# A minibinder on the arginine-lined face of an Hsp70

An arginine on a strand of the target, an Hsp70 family protein from Rhodobacterales, is the landmark of this site. Helix 3, helix 4 and the tail of a 74-residue minibinder all meet it.

Target sequence: MARQSRSLGIDFGTSNSAAGYLVDGQPRLVTMAPGQTTLPSTFFFDFETRRTLIGEGANRALIDGAEGRFMRALKRVLGTSLMHEPRQILNERTTFVAVIARFLAQIKAQAEAQAGAPFDHVLSGRPVVFHGVSDPREAQAQDDLRQCYLAAGFAHVDFMAEPEAAAIASPSVTAVNTSLKEWRACGNRARILSDTIDSR

Starting binder: MDRIYRKLIEFVERNGSPDPDELKELREARKRGDYNKFQRVLMKYLSDAGDFSEEVEEEFDRLLLKFNLDVDEV

Co-folded model of the target and the binder:
Amino acid sequence: MARQSRSLGIDFGTSNSAAGYLVDGQPRLVTMAPGQTTLPSTFFFDFETRRTLIGEGANRALIDGAEGRFMRALKRVLGTSLMHEPRQILNERTTFVAVIARFLAQIKAQAEAQAGAPFDHVLSGRPVVFHGVSDPREAQAQDDLRQCYLAAGFAHVDFMAEPEAAAIASPSVTAVNTSLKEWRACGNRARILSDTIDSR
Amino acid sequence: MDRIYRKLIEFVERNGSPDPDELKELREARKRGDYNKFQRVLMKYLSDAGDFSEEVEEEFDRLLLKFNLDVDEV
Repeated sequence: MARQSRSLGIDFGTSNSAAGYLVDGQPRLVTMAPGQTTLPSTFFFDFETRRTLIGEGANRALIDGAEGRFMRALKRVLGTSLMHEPRQILNERTTFVAVIARFLAQIKAQAEAQAGAPFDHVLSGRPVVFHGVSDPREAQAQDDLRQCYLAAGFAHVDFMAEPEAAAIASPSVTAVNTSLKEWRACGNRARILSDTIDSR
Repeated sequence: MDRIYRKLIEFVERNGSPDPDELKELREARKRGDYNKFQRVLMKYLSDAGDFSEEVEEEFDRLLLKFNLDVDEV
């Protein structure tokens, strides 16, 4: 096995999420499903089976007409009072911290299965802006997401430095910047995120 | 509640050229309080509608979240 980073880069997006890590200094995207390097940021709470489905499984359940509660865009809940309010989902008392943590834990597990090694450190890509520049909820949103990563099983959580700092540190970030989505898909953010954490 | 169903239907009416059959299905689901059908048709509309501006998408996500929080589970 080639040398790989101990850090997993994760981009928890409103609509889609992605993850990556370094192998011999080169970025490698996590394959979320055959032919797919993104995971829809979606949830389906199935009323009949009492199971929580995420990503494509959630989307499939909705399209197939399963009875349940569909949720998306939980990134927008970060920093709001809703994050920590107890609620009943599938007859279990829970919070959105736990719900989002389940999603992140699946990404962690998928990455570890692909890499053949644990990731105890996450570098969360993007962005310090959850609700808007100068919105008072911004600091709380970042802290909420940190709690979600910790609940997902990461021992150490860091957030990506500002894009300006990342661009200075890695010229390849600038060259690949044709779109935010395409930039994430190329794994360049995961490499940059891993490099800032990996002290080797 | 019925208020959030109405707000979502108004969103659909304002933000695109909804398929008349989809709009009819949304109204029928609201009348019956059929959460699962309303949810299904709404997500199909979103998939078919294509790109919204960031501002419009944020409005939709806020309404959808409220919709999903106001429903009772079995």

The structures and binding effects described here are all predicted by computation, and none is measured.

That arginine is target R69. Binder helix 3 lies across target L62 and F70, helix 4 sets acidic side chains against target R72 and R76, and the tail reaches target F47. Each design makes one replacement in the running best, initially the starting binder, and is compared with it.

## The helices along the target strand

N68D, in binder helix 4, is computed to be unfavorable. The asparagine hydrogen-bonds to the backbone of target F70, whereas the aspartate bonds to that of R72. The binder shifts, and its Q39 loses hydrogen bonds to the target backbone at G68 and F70. A carboxylate needs a donor, and reaching one may pull the binder out of register.

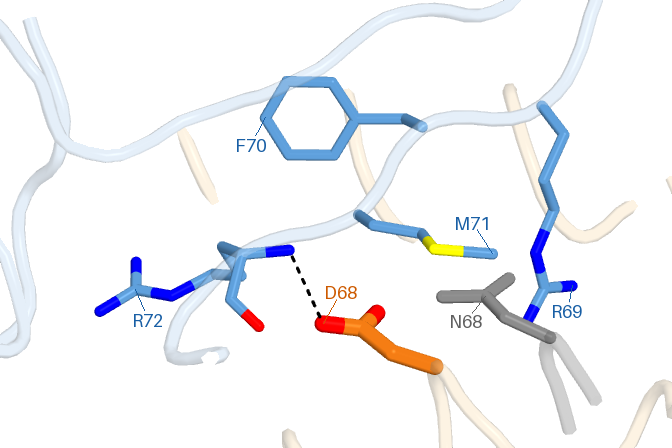
N68D beside target R69, F70, M71 and R72, with the old side chain gray, the new one orange and target residues blue. Throughout, dashed lines are the polar contacts of just the one model drawn; the description keeps to bonds found in a majority of the models.

F60H, in the same helix, also has an unfavorable computed effect. Either ring only grazes target R72, but binder E57 loses its salt bridge to that arginine and the helix 3 contacts rearrange. The more polar histidine may support the binder's own packing less well.

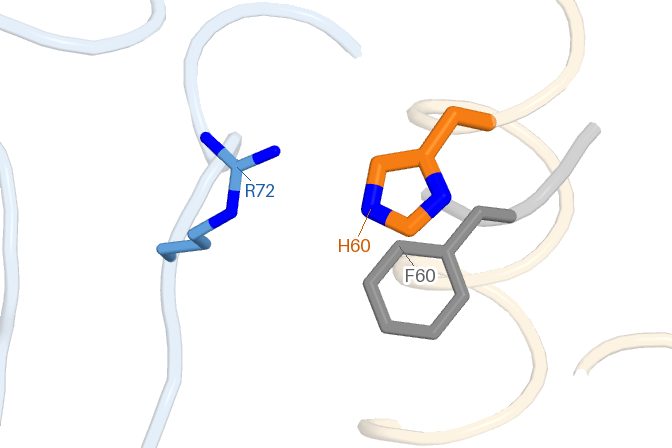
F60H next to target R72.

N36F, in helix 3, is computed to be favorable and enters the running best. The asparagine touches target E67 and hydrogen-bonds to the backbone of G68. Phenylalanine gives up that bond and lies against E67, G68 and F47. Covering a target aromatic ring plausibly outweighs the loss, even though binder Y35 and V71 also give up interactions with target R69.

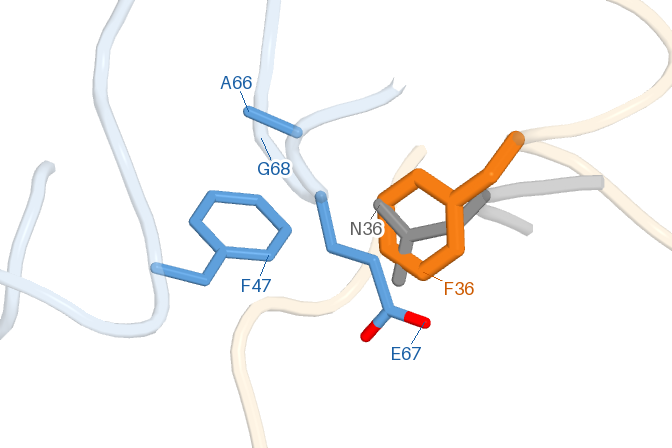
N36F with target F47, A66, E67 and G68.

## The end of helix 4

For L69W, the computed effect is strongly unfavorable. The leucine rests on target F96, while tryptophan spreads over a much wider patch that includes M71, L82, I89 and V99. The binder moves, its N68 leaves target M71, and its E73 leaves target I89 and L90. The indole seems to fit only at its neighbors' expense.

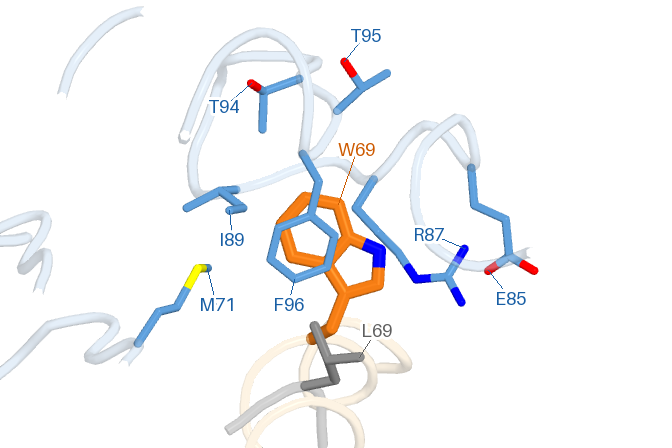
L69W among target M71, R87, I89 and F96.

D70F is computed to be unfavorable. Neither side chain holds a contact with the target, although binder N68 loses its backbone hydrogen bond to target R69, and binder V71 comes off the same arginine. A probably exposed position may suit a charge better than a hydrophobic ring.

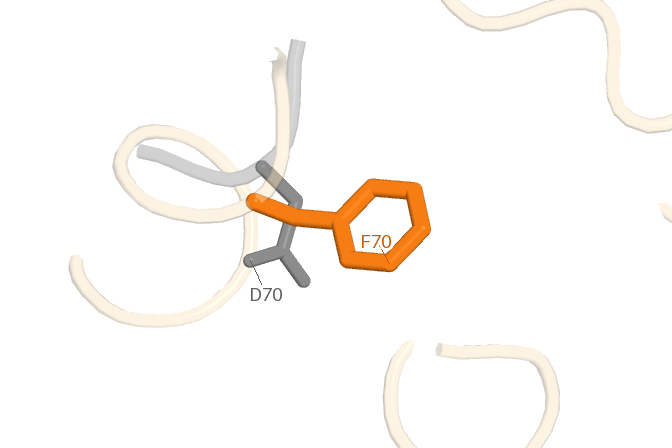
D70F, with no target residue near enough to draw.

## Helix 3 and positions off the interface

M43H, in helix 3, is computed to be about neutral and is not kept. Histidine covers target L62 and F70 as methionine does, which suggests that this patch accepts more than one kind of medium-sized side chain.

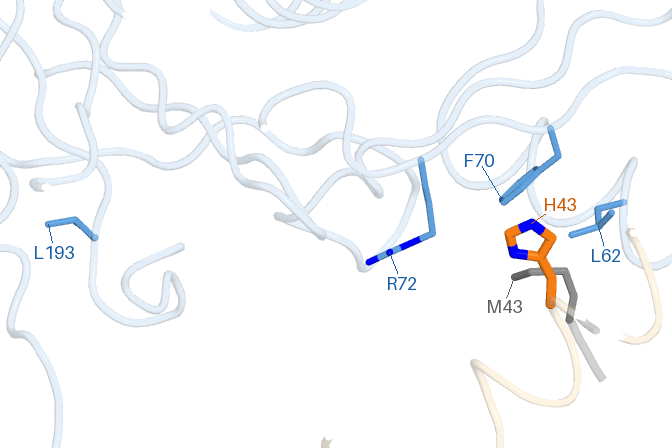
M43H against target L62, F70, R72 and L193.

R62L, in helix 4, leaves computed binding essentially unchanged. Neither residue engages the target steadily, and a new hydrogen bond from binder E58 to target H131 brings no evident benefit. The arginine stays.

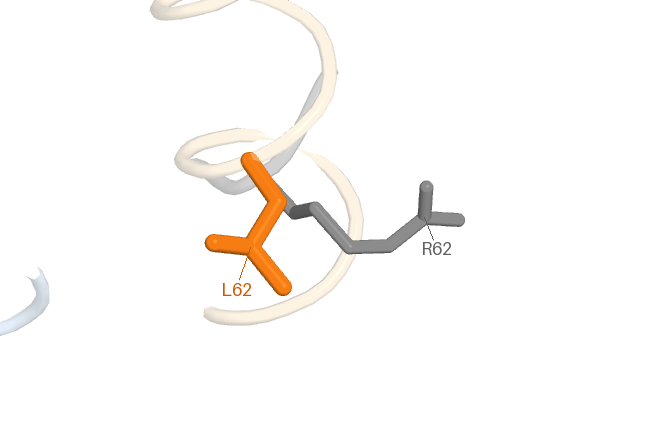
R62L, with no target residue within drawing range.

F52L, in the loop between helices 3 and 4, is computed to be favorable and is carried forward. Neither side chain has a lasting target contact, so the interface does not explain the gain. The smaller leucine might let the helices settle together differently.

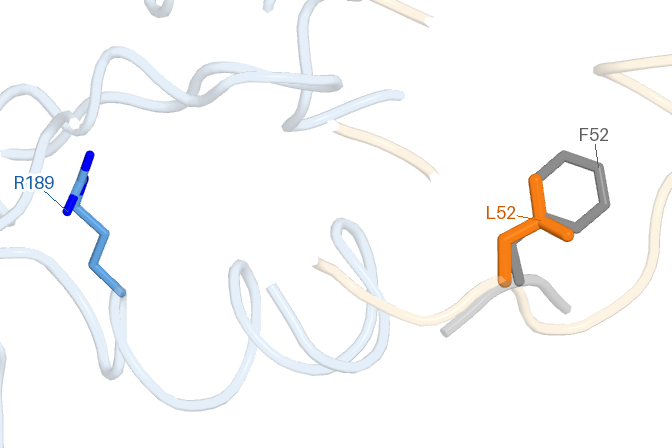
F52L with target R189.

## Where helix 4 meets the tail

On this running best, L69W is computed to be strongly unfavorable. Leucine touches target L82 and F96. Tryptophan adds much of the surrounding surface and a hydrogen bond to the backbone of target E85, but binder L65 leaves target V77. Binder R62 and K66 also end up near target R137 and R87, respectively. Crowding and repulsion between like charges could both contribute.

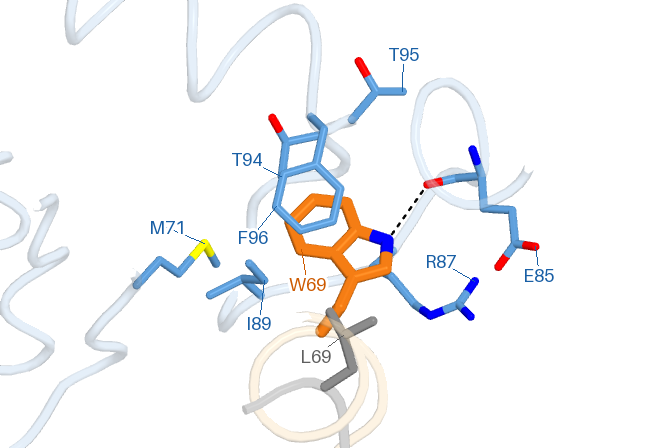
L69W with target M71, E85, R87 and F96.

D70F on the same background proves strongly unfavorable in the computation. The position has no stable contact before or after, so the contacts offer no explanation for a penalty this large.

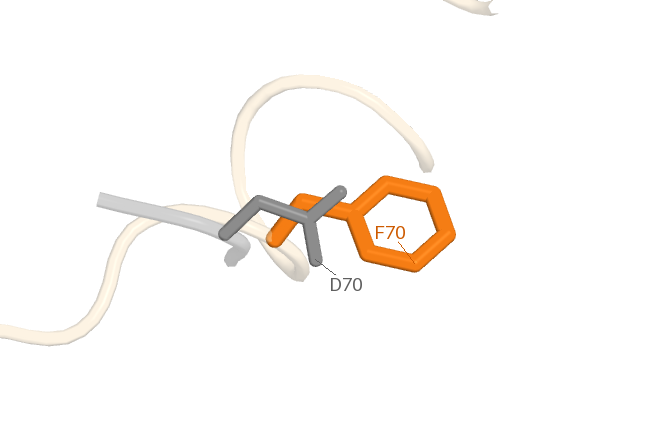
D70F in helix 4, with no target residue close enough to show.

N68I is computed to be unfavorable. Isoleucine stays against target M71, but the hydrogen bonds to target R69 and F70 disappear. Binder E73 also lets go of target F47 and R69, with binder D72 taking over the salt bridge. A bulky, β-branched residue probably sits poorly where the helix runs close to the strand.

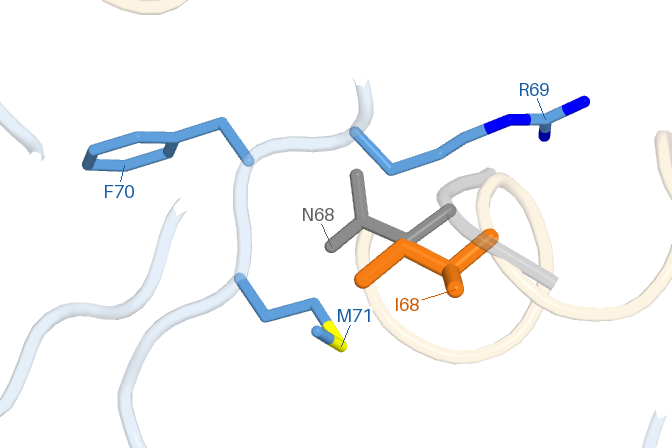
N68I beside target R69, F70 and M71.

E73P, in the tail, is computed to be favorable and joins the running best. The glutamate forms a salt bridge with target R69, bonds to the backbone of L90 and touches F47 and I89. Proline keeps only the packing against F47 and R69, while binder Y35 gains a hydrogen bond to that arginine. Its rigid ring may lower the cost of ordering the tail, besides offering a nonpolar face to target F47.

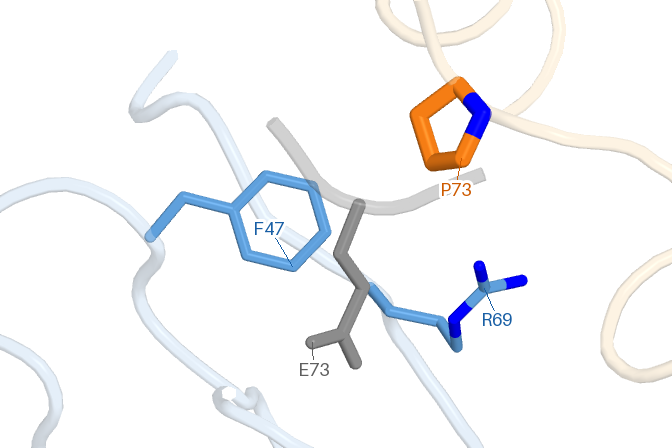
E73P near target F47 and R69, with the old binder laid onto the new pose.

N68A makes no appreciable computed difference, and asparagine is retained. Alanine loses the side-chain hydrogen bond to target F70, yet still touches M71 and bonds to R69 through its own backbone. The F70 bond therefore looks dispensable, which points to charge and shape as the trouble with aspartate and isoleucine.

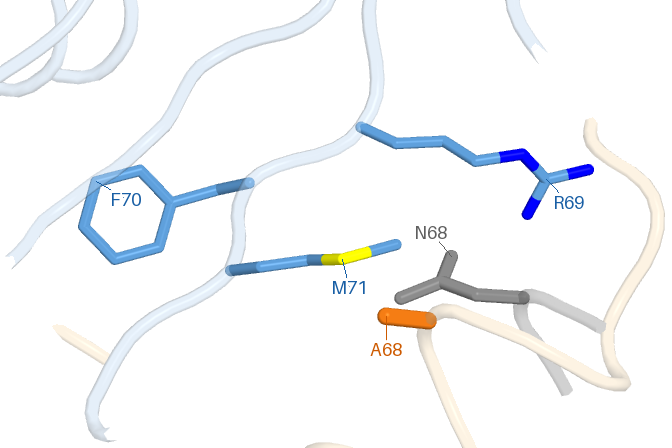
N68A beside target R69, F70 and M71.

With the tail proline in place, L69W is computed to be highly unfavorable. Tryptophan trades target L82 for a broad patch around F96 and hydrogen bonds to E85 and R87. Farther off, binder R40 leaves target L62, and binder E54 loses its salt bridge to target R76. In each background the larger ring gains locally while contacts elsewhere break, consistent with too much bulk.

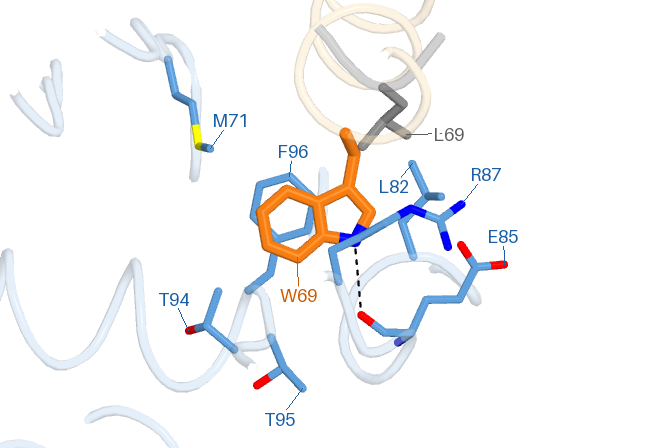
L69W among target M71, L82, E85, R87 and F96.

D70F in the proline-containing binder is computed to be unfavorable. Again neither residue makes a persistent target contact. The repeated penalty may arise within the binder, where aspartate could help the helix end and turn into the tail.

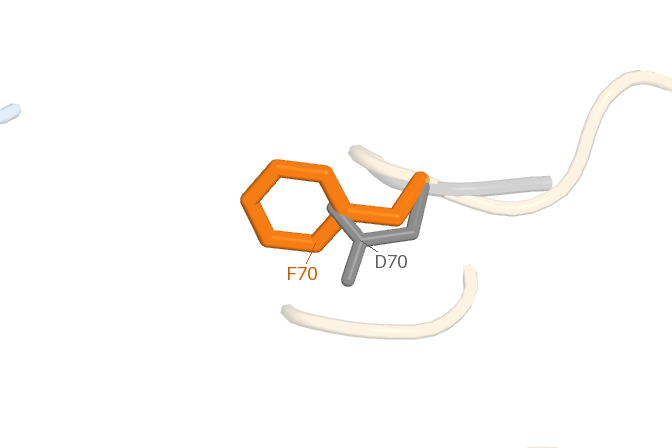
D70F, with the old binder laid onto the new pose and no target residue near enough to draw.

## The chain ends

V71R, in the tail, has a strongly unfavorable computed effect. Valine only brushes target R69, whereas arginine lies against it. Binder Y35 loses its hydrogen bond to that residue, and the salt bridge from binder E54 to target R76 goes too. Placing one long, positive side chain against another is a likely cause.

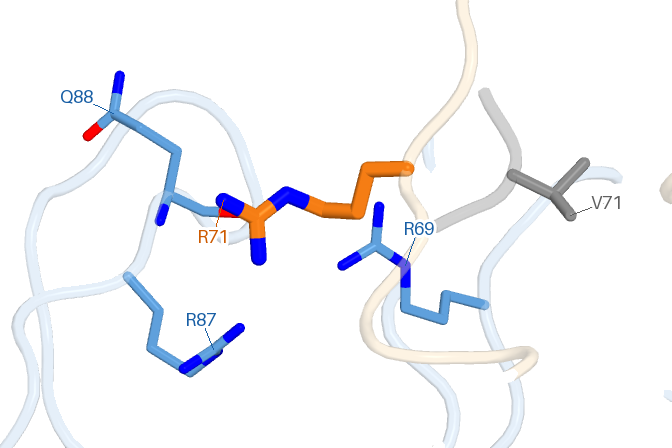
V71R with target R69, R87 and Q88.

M1S, at the binder's N-terminus, is computed to be roughly neutral and is not adopted. Neither residue settles on the target, and the changes elsewhere, including loss of the bridge from binder E54 to target R76, have little net effect.

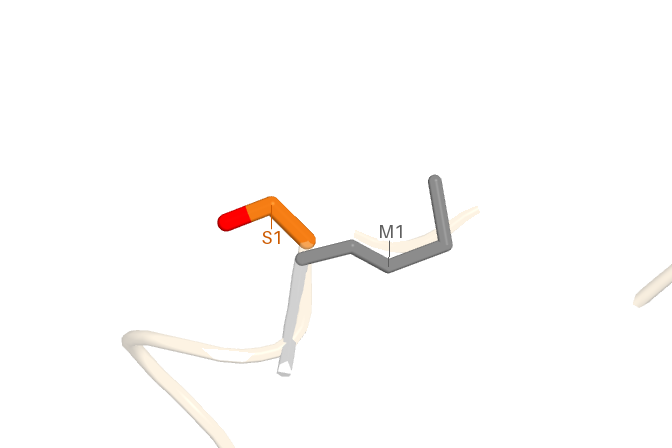
M1S, with no target residue close enough to show.

## What the target wants from a binder

The best design overall carries N36F, F52L and E73P. Together they are computed to be strongly favorable relative to the start, and the interface is predicted with confidence.

Final binder: MDRIYRKLIEFVERNGSPDPDELKELREARKRGDYFKFQRVLMKYLSDAGDLSEEVEEEFDRLLLKFNLDVDPV

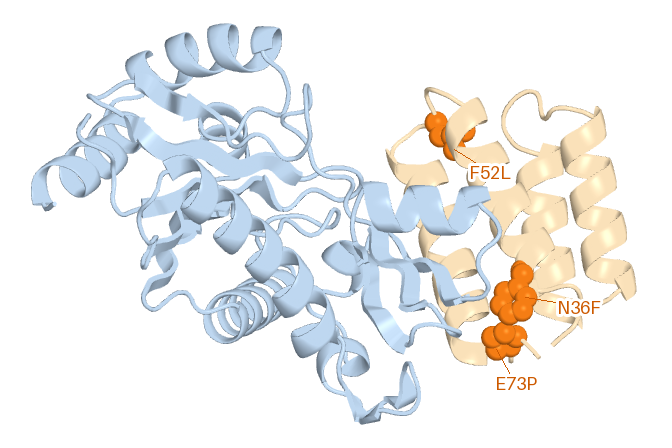
The final complex, with the target pale blue, the binder pale orange and side chains that differ from the start as orange spheres.

The predictions favor nonpolar rings beside target F47, with phenylalanine at binder position 36 and proline at 73. In the modelled interface, binder Q39 hydrogen-bonds to the target backbone at G68 and F70, binder D61 pairs with target R72 and R76, and binder L65 covers target V77, L82 and F96. These three binder residues are never replaced, so their importance is inferred from structure alone.

Binder position 43 takes methionine or histidine over target L62 and F70. Position 68 prefers a small, uncharged residue such as asparagine or alanine, and 69 prefers leucine to tryptophan. Away from direct contact, leucine is favored over phenylalanine at 52.

The predictions argue against aspartate or isoleucine at binder position 68, a large ring at 69, phenylalanine for the aspartate at 70, histidine at 60, and arginine at 71 beside target R69. On this surface they favor side chains that fit without displacing the rest of the binder, even when a larger one would touch more of the target.